# Mutating an antibody Fv against ComK

## The starting design

The target was the ComK protein of Anaerococcus, in a sequence that may represent a single domain of it.

Target sequence: MDKVVAILPTIIKGVGIGCEVYTNKKVFVDRRSCEVFLKHMACERSISVKLMHKNIREILKVSRNLPYCIDAFNVFFPFKINQTENDDFRRGFVNCYYVRDIKNSTIILKNGMTLSSLNRDRALKNNFNNASKIMYMKFARDMAKMRRSMDFIDEIAL

Starting Fv: VH: QVQLQQSGPELVKPGASVKMSCKASGYNIEYYNLGWVKQRTGQGLEWIGEIFPLSDTIYYNEKFKDKATLTADKSSNTAYMQLSSLTSEDSAVYFCAREISVNGYAFDYWGQGTTVTVSS VL: DIELTQSPASLSASVGETVTITCRASGNIGSYLAWYQQKQGKSPQLLVYKASTLADGVPSRFSGSGSGTQYSLKINSLQPEDFGSYYCQHKLYGRPLTFGGGTKLEIK

Predicted starting complex, target first:
Amino acid sequence: MDKVVAILPTIIKGVGIGCEVYTNKKVFVDRRSCEVFLKHMACERSISVKLMHKNIREILKVSRNLPYCIDAFNVFFPFKINQTENDDFRRGFVNCYYVRDIKNSTIILKNGMTLSSLNRDRALKNNFNNASKIMYMKFARDMAKMRRSMDFIDEIAL
Amino acid sequence: QVQLQQSGPELVKPGASVKMSCKASGYNIEYYNLGWVKQRTGQGLEWIGEIFPLSDTIYYNEKFKDKATLTADKSSNTAYMQLSSLTSEDSAVYFCAREISVNGYAFDYWGQGTTVTVSS
Amino acid sequence: DIELTQSPASLSASVGETVTITCRASGNIGSYLAWYQQKQGKSPQLLVYKASTLADGVPSRFSGSGSGTQYSLKINSLQPEDFGSYYCQHKLYGRPLTFGGGTKLEIK
């Protein structure tokens, strides 16, 4: 699957609120809302979103704007796009790995793509920093597991 | 620095077609919506449509759906608009303009405009 | 579709005066409103986007405000280079891009 960069809410005529999924190669529309699409990505990897968010709450000590951690290079944070009471249309999600900079309420991505937000820079940077912490911790945990597996293999070979 | 350089003026006869270009420099057109805007002499701005070259997604203003055709060539960093079946009502200046972000919905850089004159 | 109504359609003012141009939307546009300046014979130039964010290089005498359906562009202490036409503009997902009818600002 192409690497997902951003997931933005959209209205699909005759269906309701879905999402536009931006990858490094293409854009496609999905009939699921942004968060249902993210849950699907997690479910494909046998990840419970309920447990994921419980653990992230404990790690970050925050209760709102929680990132979605699909894997070490697919950690998504929310940002406000639309002024609306409908939660499914209000927020988009961006892969923190691809963020180069945040300024003027705009997320600038490494490939040159940019995303506009109704959040101020402080809120965007806070969400980005929280997602980055989770990304680093996931990467470090994955490397530690790999090291333990290699140590076991070496022990057996002796 | 971002620049949009449009092709030169066109003098054409009614019923003909014209294709104009918009060459971008300083950024990759693949990742930005590029809009096209019409302005008749002494009149306001009309949005014709836009193209997102990454996915070749095109949205037209219903008024221009049968008049304009938008394309892009990612390898030359150039967008194009073709106007067909020209009439005197098509005499105008045509601008290309880059949207500030994929969801920014404002034009931060504009081409200099291409003047089309349809004469009988 | 959203309709944008600018007022006034034309305005005469002197250098040093402060002017305000308004843009009213037919429905809530969520602060996704932009303002452009167009000098005669030139391309439009972005002044303000997201209702109140000043574009790079735009003098601080320009400011945008508003929410919901009512938006304004204010120009403090007019300079000779500020005369020309001003347009508001809106776009959002699933909506056509629309421009206001314009406001011509002339030297008194």

Residues are numbered sequentially along each chain, without an antibody numbering scheme. Those marked heavy or light belong to the Fv, and all others to the target. Every structure and binding outcome described here was predicted by computation, and none was measured.

The starting design rested mainly on CDR-H3, which lay against a target strand. Heavy V102 formed a backbone-to-backbone hydrogen bond with T114 and packed against Y22 and M113. Beside it, heavy S101 touched T114 and L115 and hydrogen-bonded to S116, while heavy N103 reached L8 and the S116 backbone. Heavy Y31 lay against N111 and M113, and light Y93 against E20. Each candidate was built from, and compared with, the best design up to that point, called the working design.

## Heavy N103Y

The first candidate put tyrosine in place of heavy N103, the CDR-H3 residue that packed against L8 and hydrogen-bonded to the S116 backbone. It ranked far lower and was discarded. No reliable pose emerged, so the new contacts could not be assessed. A phenol ring may have been too large for a site occupied by a compact amide.

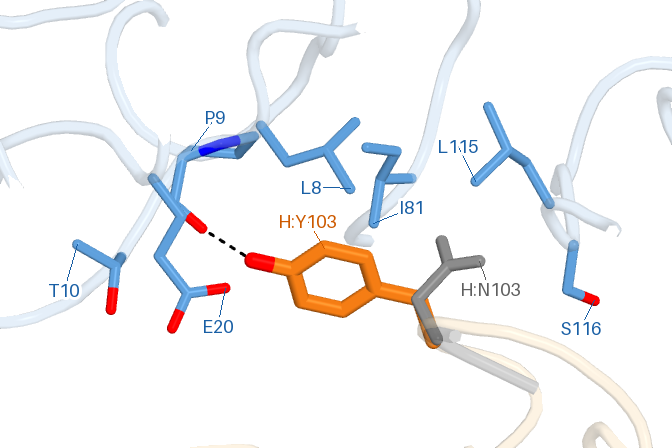
Heavy N103Y near target L8, I81, L115 and S116, with the old side chain in gray, the new one in orange and target residues in blue. In every panel, a dashed line is a polar contact in that particular model; a bond that most other predictions lack is treated as absent in the text.

## Light G30Y

Light G30, in CDR-L1, made no consistent contact with the target. Its replacement by tyrosine was predicted to be beneficial, and this candidate became the working design. The new ring packed against I11 and F89, probably covering a hydrophobic surface that glycine could not reach. Contacts also appeared between light L92 and F89, light Y93 and T10, and heavy S55 and K26.

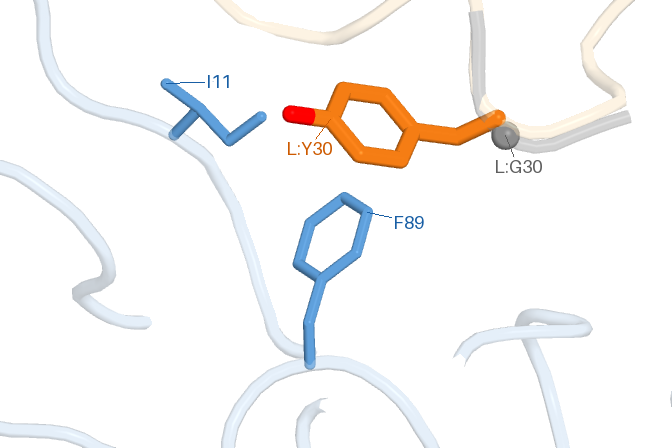
Light G30Y beside target I11 and F89, with the old binder superimposed on the new pose.

## Heavy L54I + heavy S101T

This candidate introduced β-branched side chains at heavy L54, which touched K25 from CDR-H2, and heavy S101, which lay along T114 and L115 and bonded to S116. It was a poorer predicted binder and was not kept. Heavy I54 only grazed N24, K25 and M113, while heavy T101 kept T114 and the S116 hydrogen bond but lost L115. Branching near the backbone may have loosened the fit at either position.

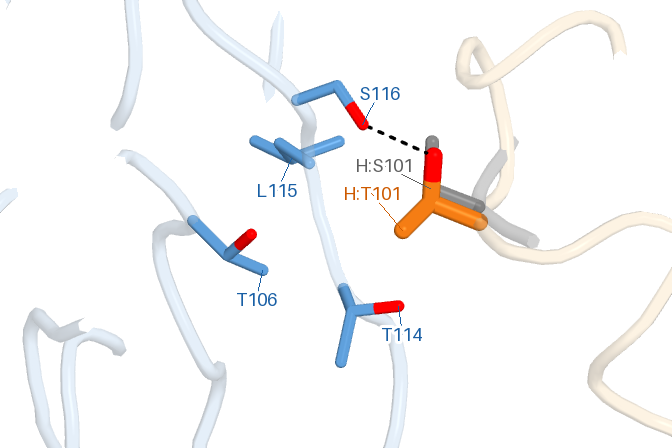
Heavy S101T among target T114, L115 and S116.

## Heavy F52I + light Y93R

Heavy F52 packed against Y22 and V27 from CDR-H2, and light Y93 against T10, E20 and V29 from CDR-L3. With isoleucine and arginine in their respective places, the design ranked lower, and both mutations were dropped. Light R93 formed a salt bridge with E20 and a backbone hydrogen bond to T10, but heavy I52 had no stable contact and heavy N103 left L8. Lost aromatic packing may have outweighed the new charge pair, although the two effects could not be separated.

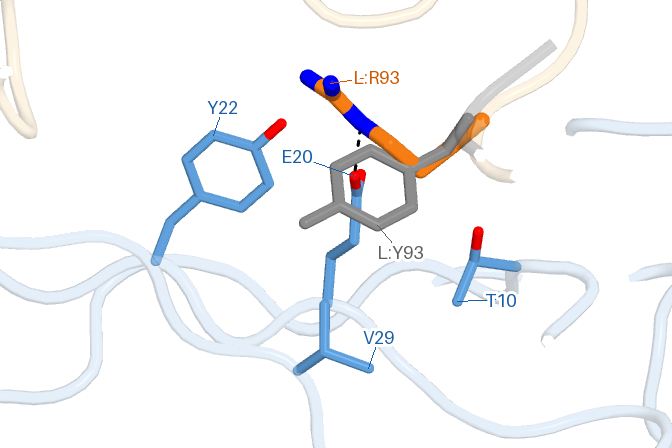
Light Y93R with target T10, E20, Y22 and V29.

## Heavy S101K + light Y93K

Lysine next replaced both heavy S101, the small partner of T114, L115 and S116, and light Y93, which covered T10, E20 and V29. The pair was predicted to be strongly deleterious and was set aside. The complex could not be modelled with confidence. A long, charged side chain might have crowded the strand beside CDR-H3, but neither lysine could be singled out.

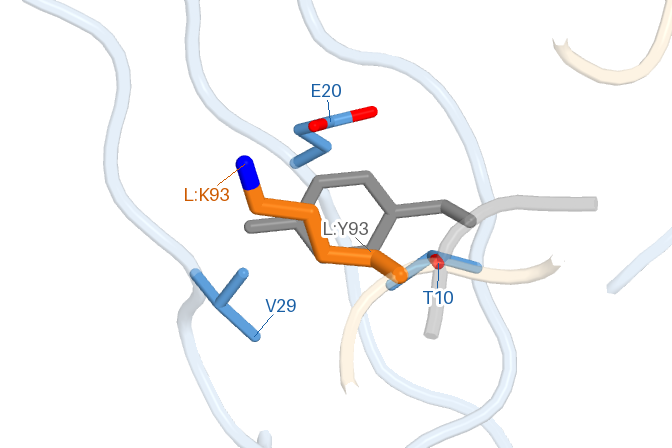
Light Y93K in relation to target T10, E20 and V29.

## Light Y30D

The tyrosine packing against I11 and F89 was changed to aspartate. This candidate ranked lower, so light Y30 stayed. The aspartate found no lasting partner, as might be expected of a short, charged group facing nonpolar residues. Together with the original glycine, it suggested that this position benefited from a large side chain with a hydrophobic face.

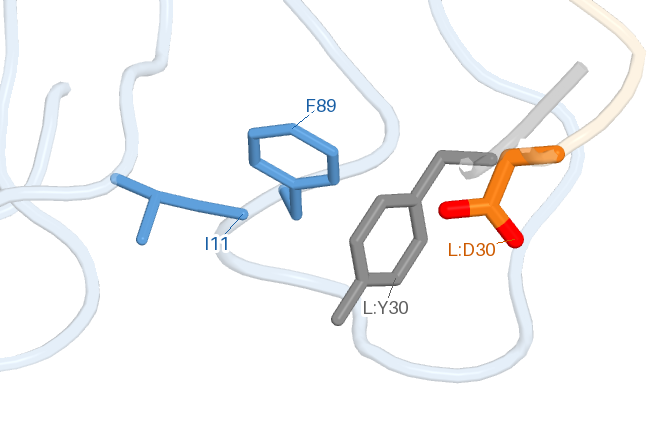
Light Y30D opposite target I11 and F89.

## Light K50F + light L92M

Light K50, in CDR-L2, had no regular contact, whereas light L92, in CDR-L3, touched F89. Changing them to phenylalanine and methionine was predicted to be neutral, and the working design stood. Light F50 reached S116 and L118, and light M92 retained F89, but a hydrogen bond from heavy Y32 to the G112 backbone disappeared. The gains and losses may have cancelled.

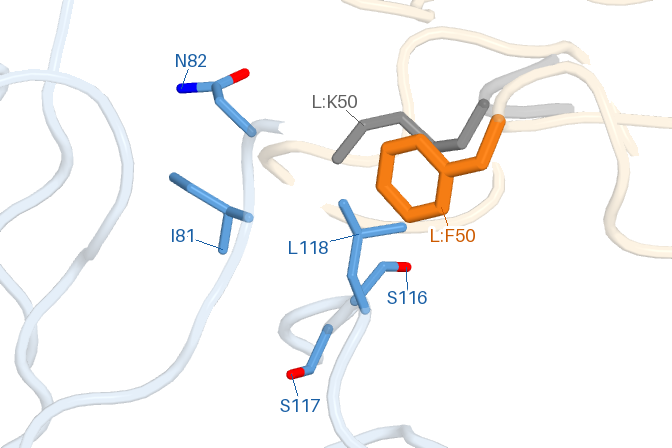
Light K50F near target S116, S117 and L118.

## Heavy F52H

Here heavy F52, the partner of Y22 and V27, was mutated alone, to histidine. The result was a poorer predicted binder, and phenylalanine was retained. Heavy H52 held no persistent contact, and the pose shifted, with packing lost between heavy N103 and S116, light L92 and F89, and light Y93 and T10. The smaller, more polar ring apparently anchored CDR-H2 less well on this hydrophobic patch.

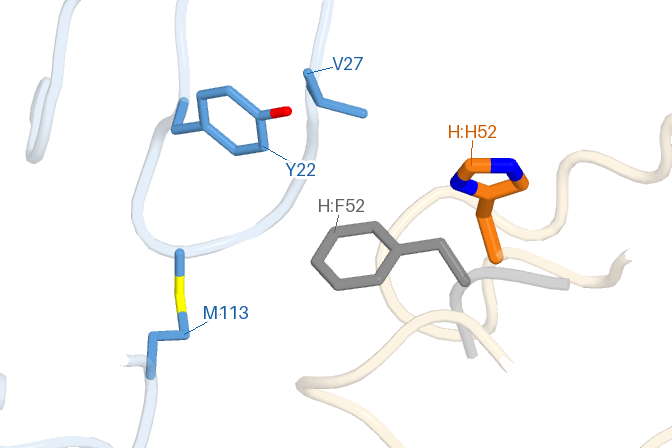
Heavy F52H with target Y22, V27 and M113.

## Light S31V + light Y93L

Aliphatic residues replaced light S31, which had no steady partner in the target, and light Y93, which lay on T10, E20 and V29. The candidate ranked far higher and became the working design.

Light V31 packed against Q83 and L118. Light L93 packed against L8, T10 and E20, while its backbone hydrogen-bonded to T10 and to the backbone of I11. The smaller leucine probably let CDR-L3 settle close enough to this strand for main-chain pairing, although this candidate could not apportion the credit between the mutations. Light Y30 also gained T84, and light K50 bonded to S116. The improvement came despite lost hydrogen bonds from heavy Y32 to G112, heavy S101 to S116 and light Y32 to N82.

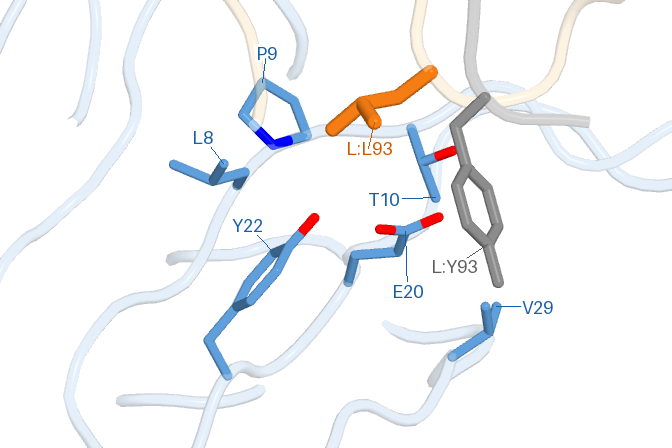
Light Y93L against target L8, P9, T10 and E20.

## Heavy N103H

Heavy N103 now packed against L8, I81 and S116 and still bonded to the S116 backbone. Histidine in its place was predicted to be strongly deleterious and was rejected. The ring kept L8 and I81 but lost S116, and the backbone bonds of light L93 vanished, as did the packing of light R95 on I11. As with tyrosine, a ring seemed unable to stand in for the small amide, and the disturbance extended to the light chain.

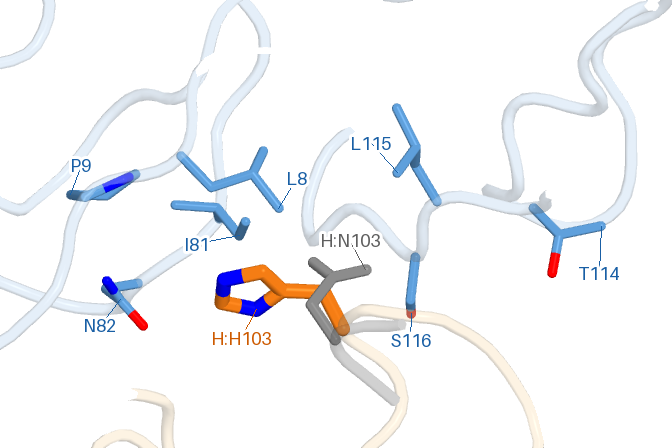
Heavy N103H surrounded by target L8, I81, L115 and S116.

## Heavy Y31S

Heavy Y31, in CDR-H1, lay across N111, G112 and M113. Shortening it to serine gave a better predicted binder, which was carried forward. Heavy S31 still touched G112 and M113 and added a hydrogen bond to the N111 backbone. Elsewhere, heavy F52 reached M113, heavy Y59 bonded to E20, and heavy S101 regained its bond to S116, though light K50 lost its own. A small hydroxyl side chain probably suited the exposed backbone here and let the heavy chain seat more closely.

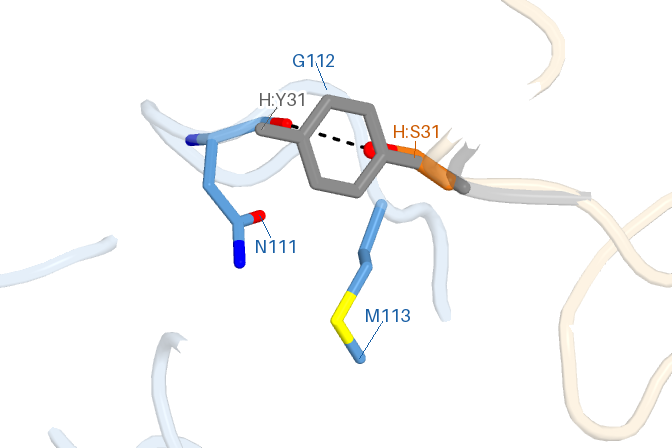
Heavy Y31S alongside target N111, G112 and M113.

## Light G94N

Light G94, in CDR-L3, hydrogen-bonded to T10 through its backbone. With asparagine there, the design ranked far lower, and glycine was kept. Light N94 made no stable contact, and light L93 no longer paired with I11. The contacts of heavy Y59 with E20 and heavy L54 with K25 were also lost. The loop may have needed a backbone conformation readily available only to glycine.

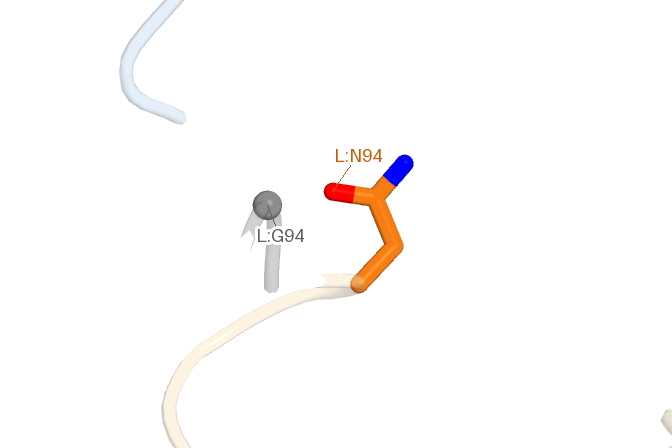
Light G94N, with the old binder superimposed on the new pose and no target residue near enough to be drawn.

## Heavy F52W

Heavy F52, by now in contact with Y22, V27 and M113, was enlarged to tryptophan. This was a much poorer predicted binder and was not adopted. The indole touched the same residues, so the local contacts did not explain the result. However, heavy N103 lost L8, and light L93 and light R95 both lost I11, suggesting that the extra bulk displaced other loops.

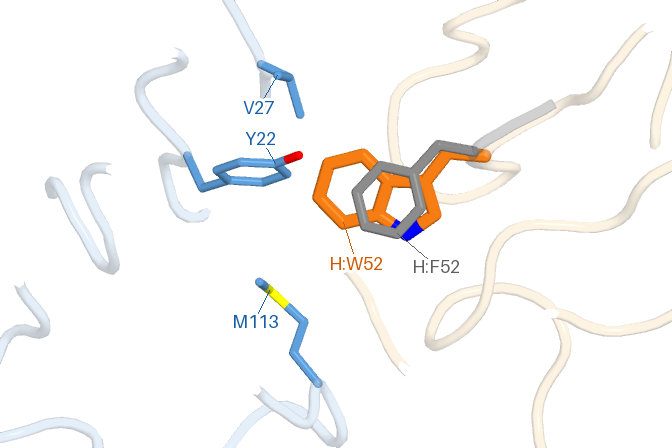
Heavy F52W facing target Y22, V27 and M113.

## Light L93Y

Light L93, which packed against L8, T10 and E20 and made backbone bonds to T10 and I11, was returned to tyrosine while light V31 remained. The reversion ranked far lower, and leucine stayed. The ring touched L8, P9 and T10, but the backbone bonds were gone, along with the contacts of light G94 with T10, light R95 with I11 and heavy Y59 with E20. This isolated the value of leucine, which probably lay in letting the whole loop approach the strand.

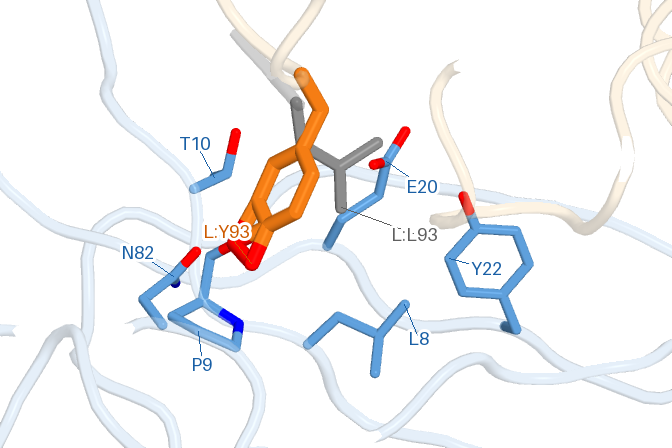
Light L93Y near target L8, P9, T10 and E20.

## The final design

The best design overall carried heavy Y31S + light G30Y + light S31V + light Y93L. It ranked far higher than the starting design, and its interface was predicted with confidence.

Final Fv: VH: QVQLQQSGPELVKPGASVKMSCKASGYNIESYNLGWVKQRTGQGLEWIGEIFPLSDTIYYNEKFKDKATLTADKSSNTAYMQLSSLTSEDSAVYFCAREISVNGYAFDYWGQGTTVTVSS VL: DIELTQSPASLSASVGETVTITCRASGNIYVYLAWYQQKQGKSPQLLVYKASTLADGVPSRFSGSGSGTQYSLKINSLQPEDFGSYYCQHKLLGRPLTFGGGTKLEIK

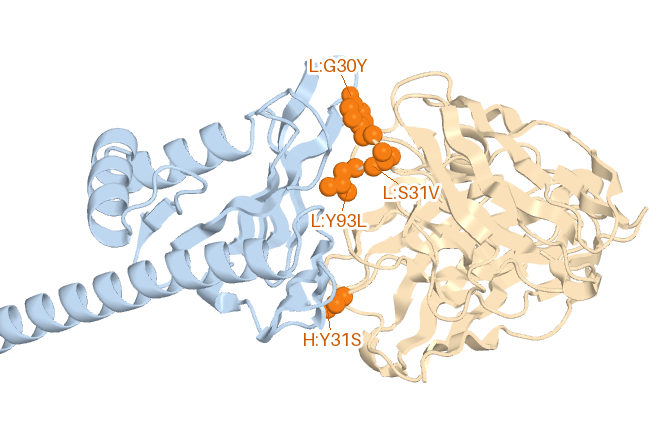
The final complex, with the target in pale blue, the binder in pale orange and side chains that differ from the start as orange spheres.

## What the target wants from a binder

The predictions favored close backbone contact with two target strands, with CDR-H3 on T114 to S116 and CDR-L3 on T10 and I11. On the first, heavy V102 supplied the main-chain pairing, flanked by small polar residues, serine at heavy 101 and asparagine at heavy 103. On the second, leucine was preferred at light 93 and glycine at light 94.

Around these strands, the predictions favored phenylalanine at heavy 52 for Y22, V27 and M113, tyrosine at light 30 for the surface around F89, and serine at heavy 31 for the N111 backbone. Valine at light 31 was never tested alone and made no steady contact in the final model, so its contribution remained uncertain.

They argued against rings at heavy 103, tyrosine at light 93, asparagine at light 94, aspartate at light 30, and either a larger or a more polar ring at heavy 52. Positive charge near E20 brought no predicted gain, though it was tried only alongside other mutations. Overall, added bulk helped where it covered unused hydrophobic surface, and was best avoided where the loops needed to lie close to the target's backbone.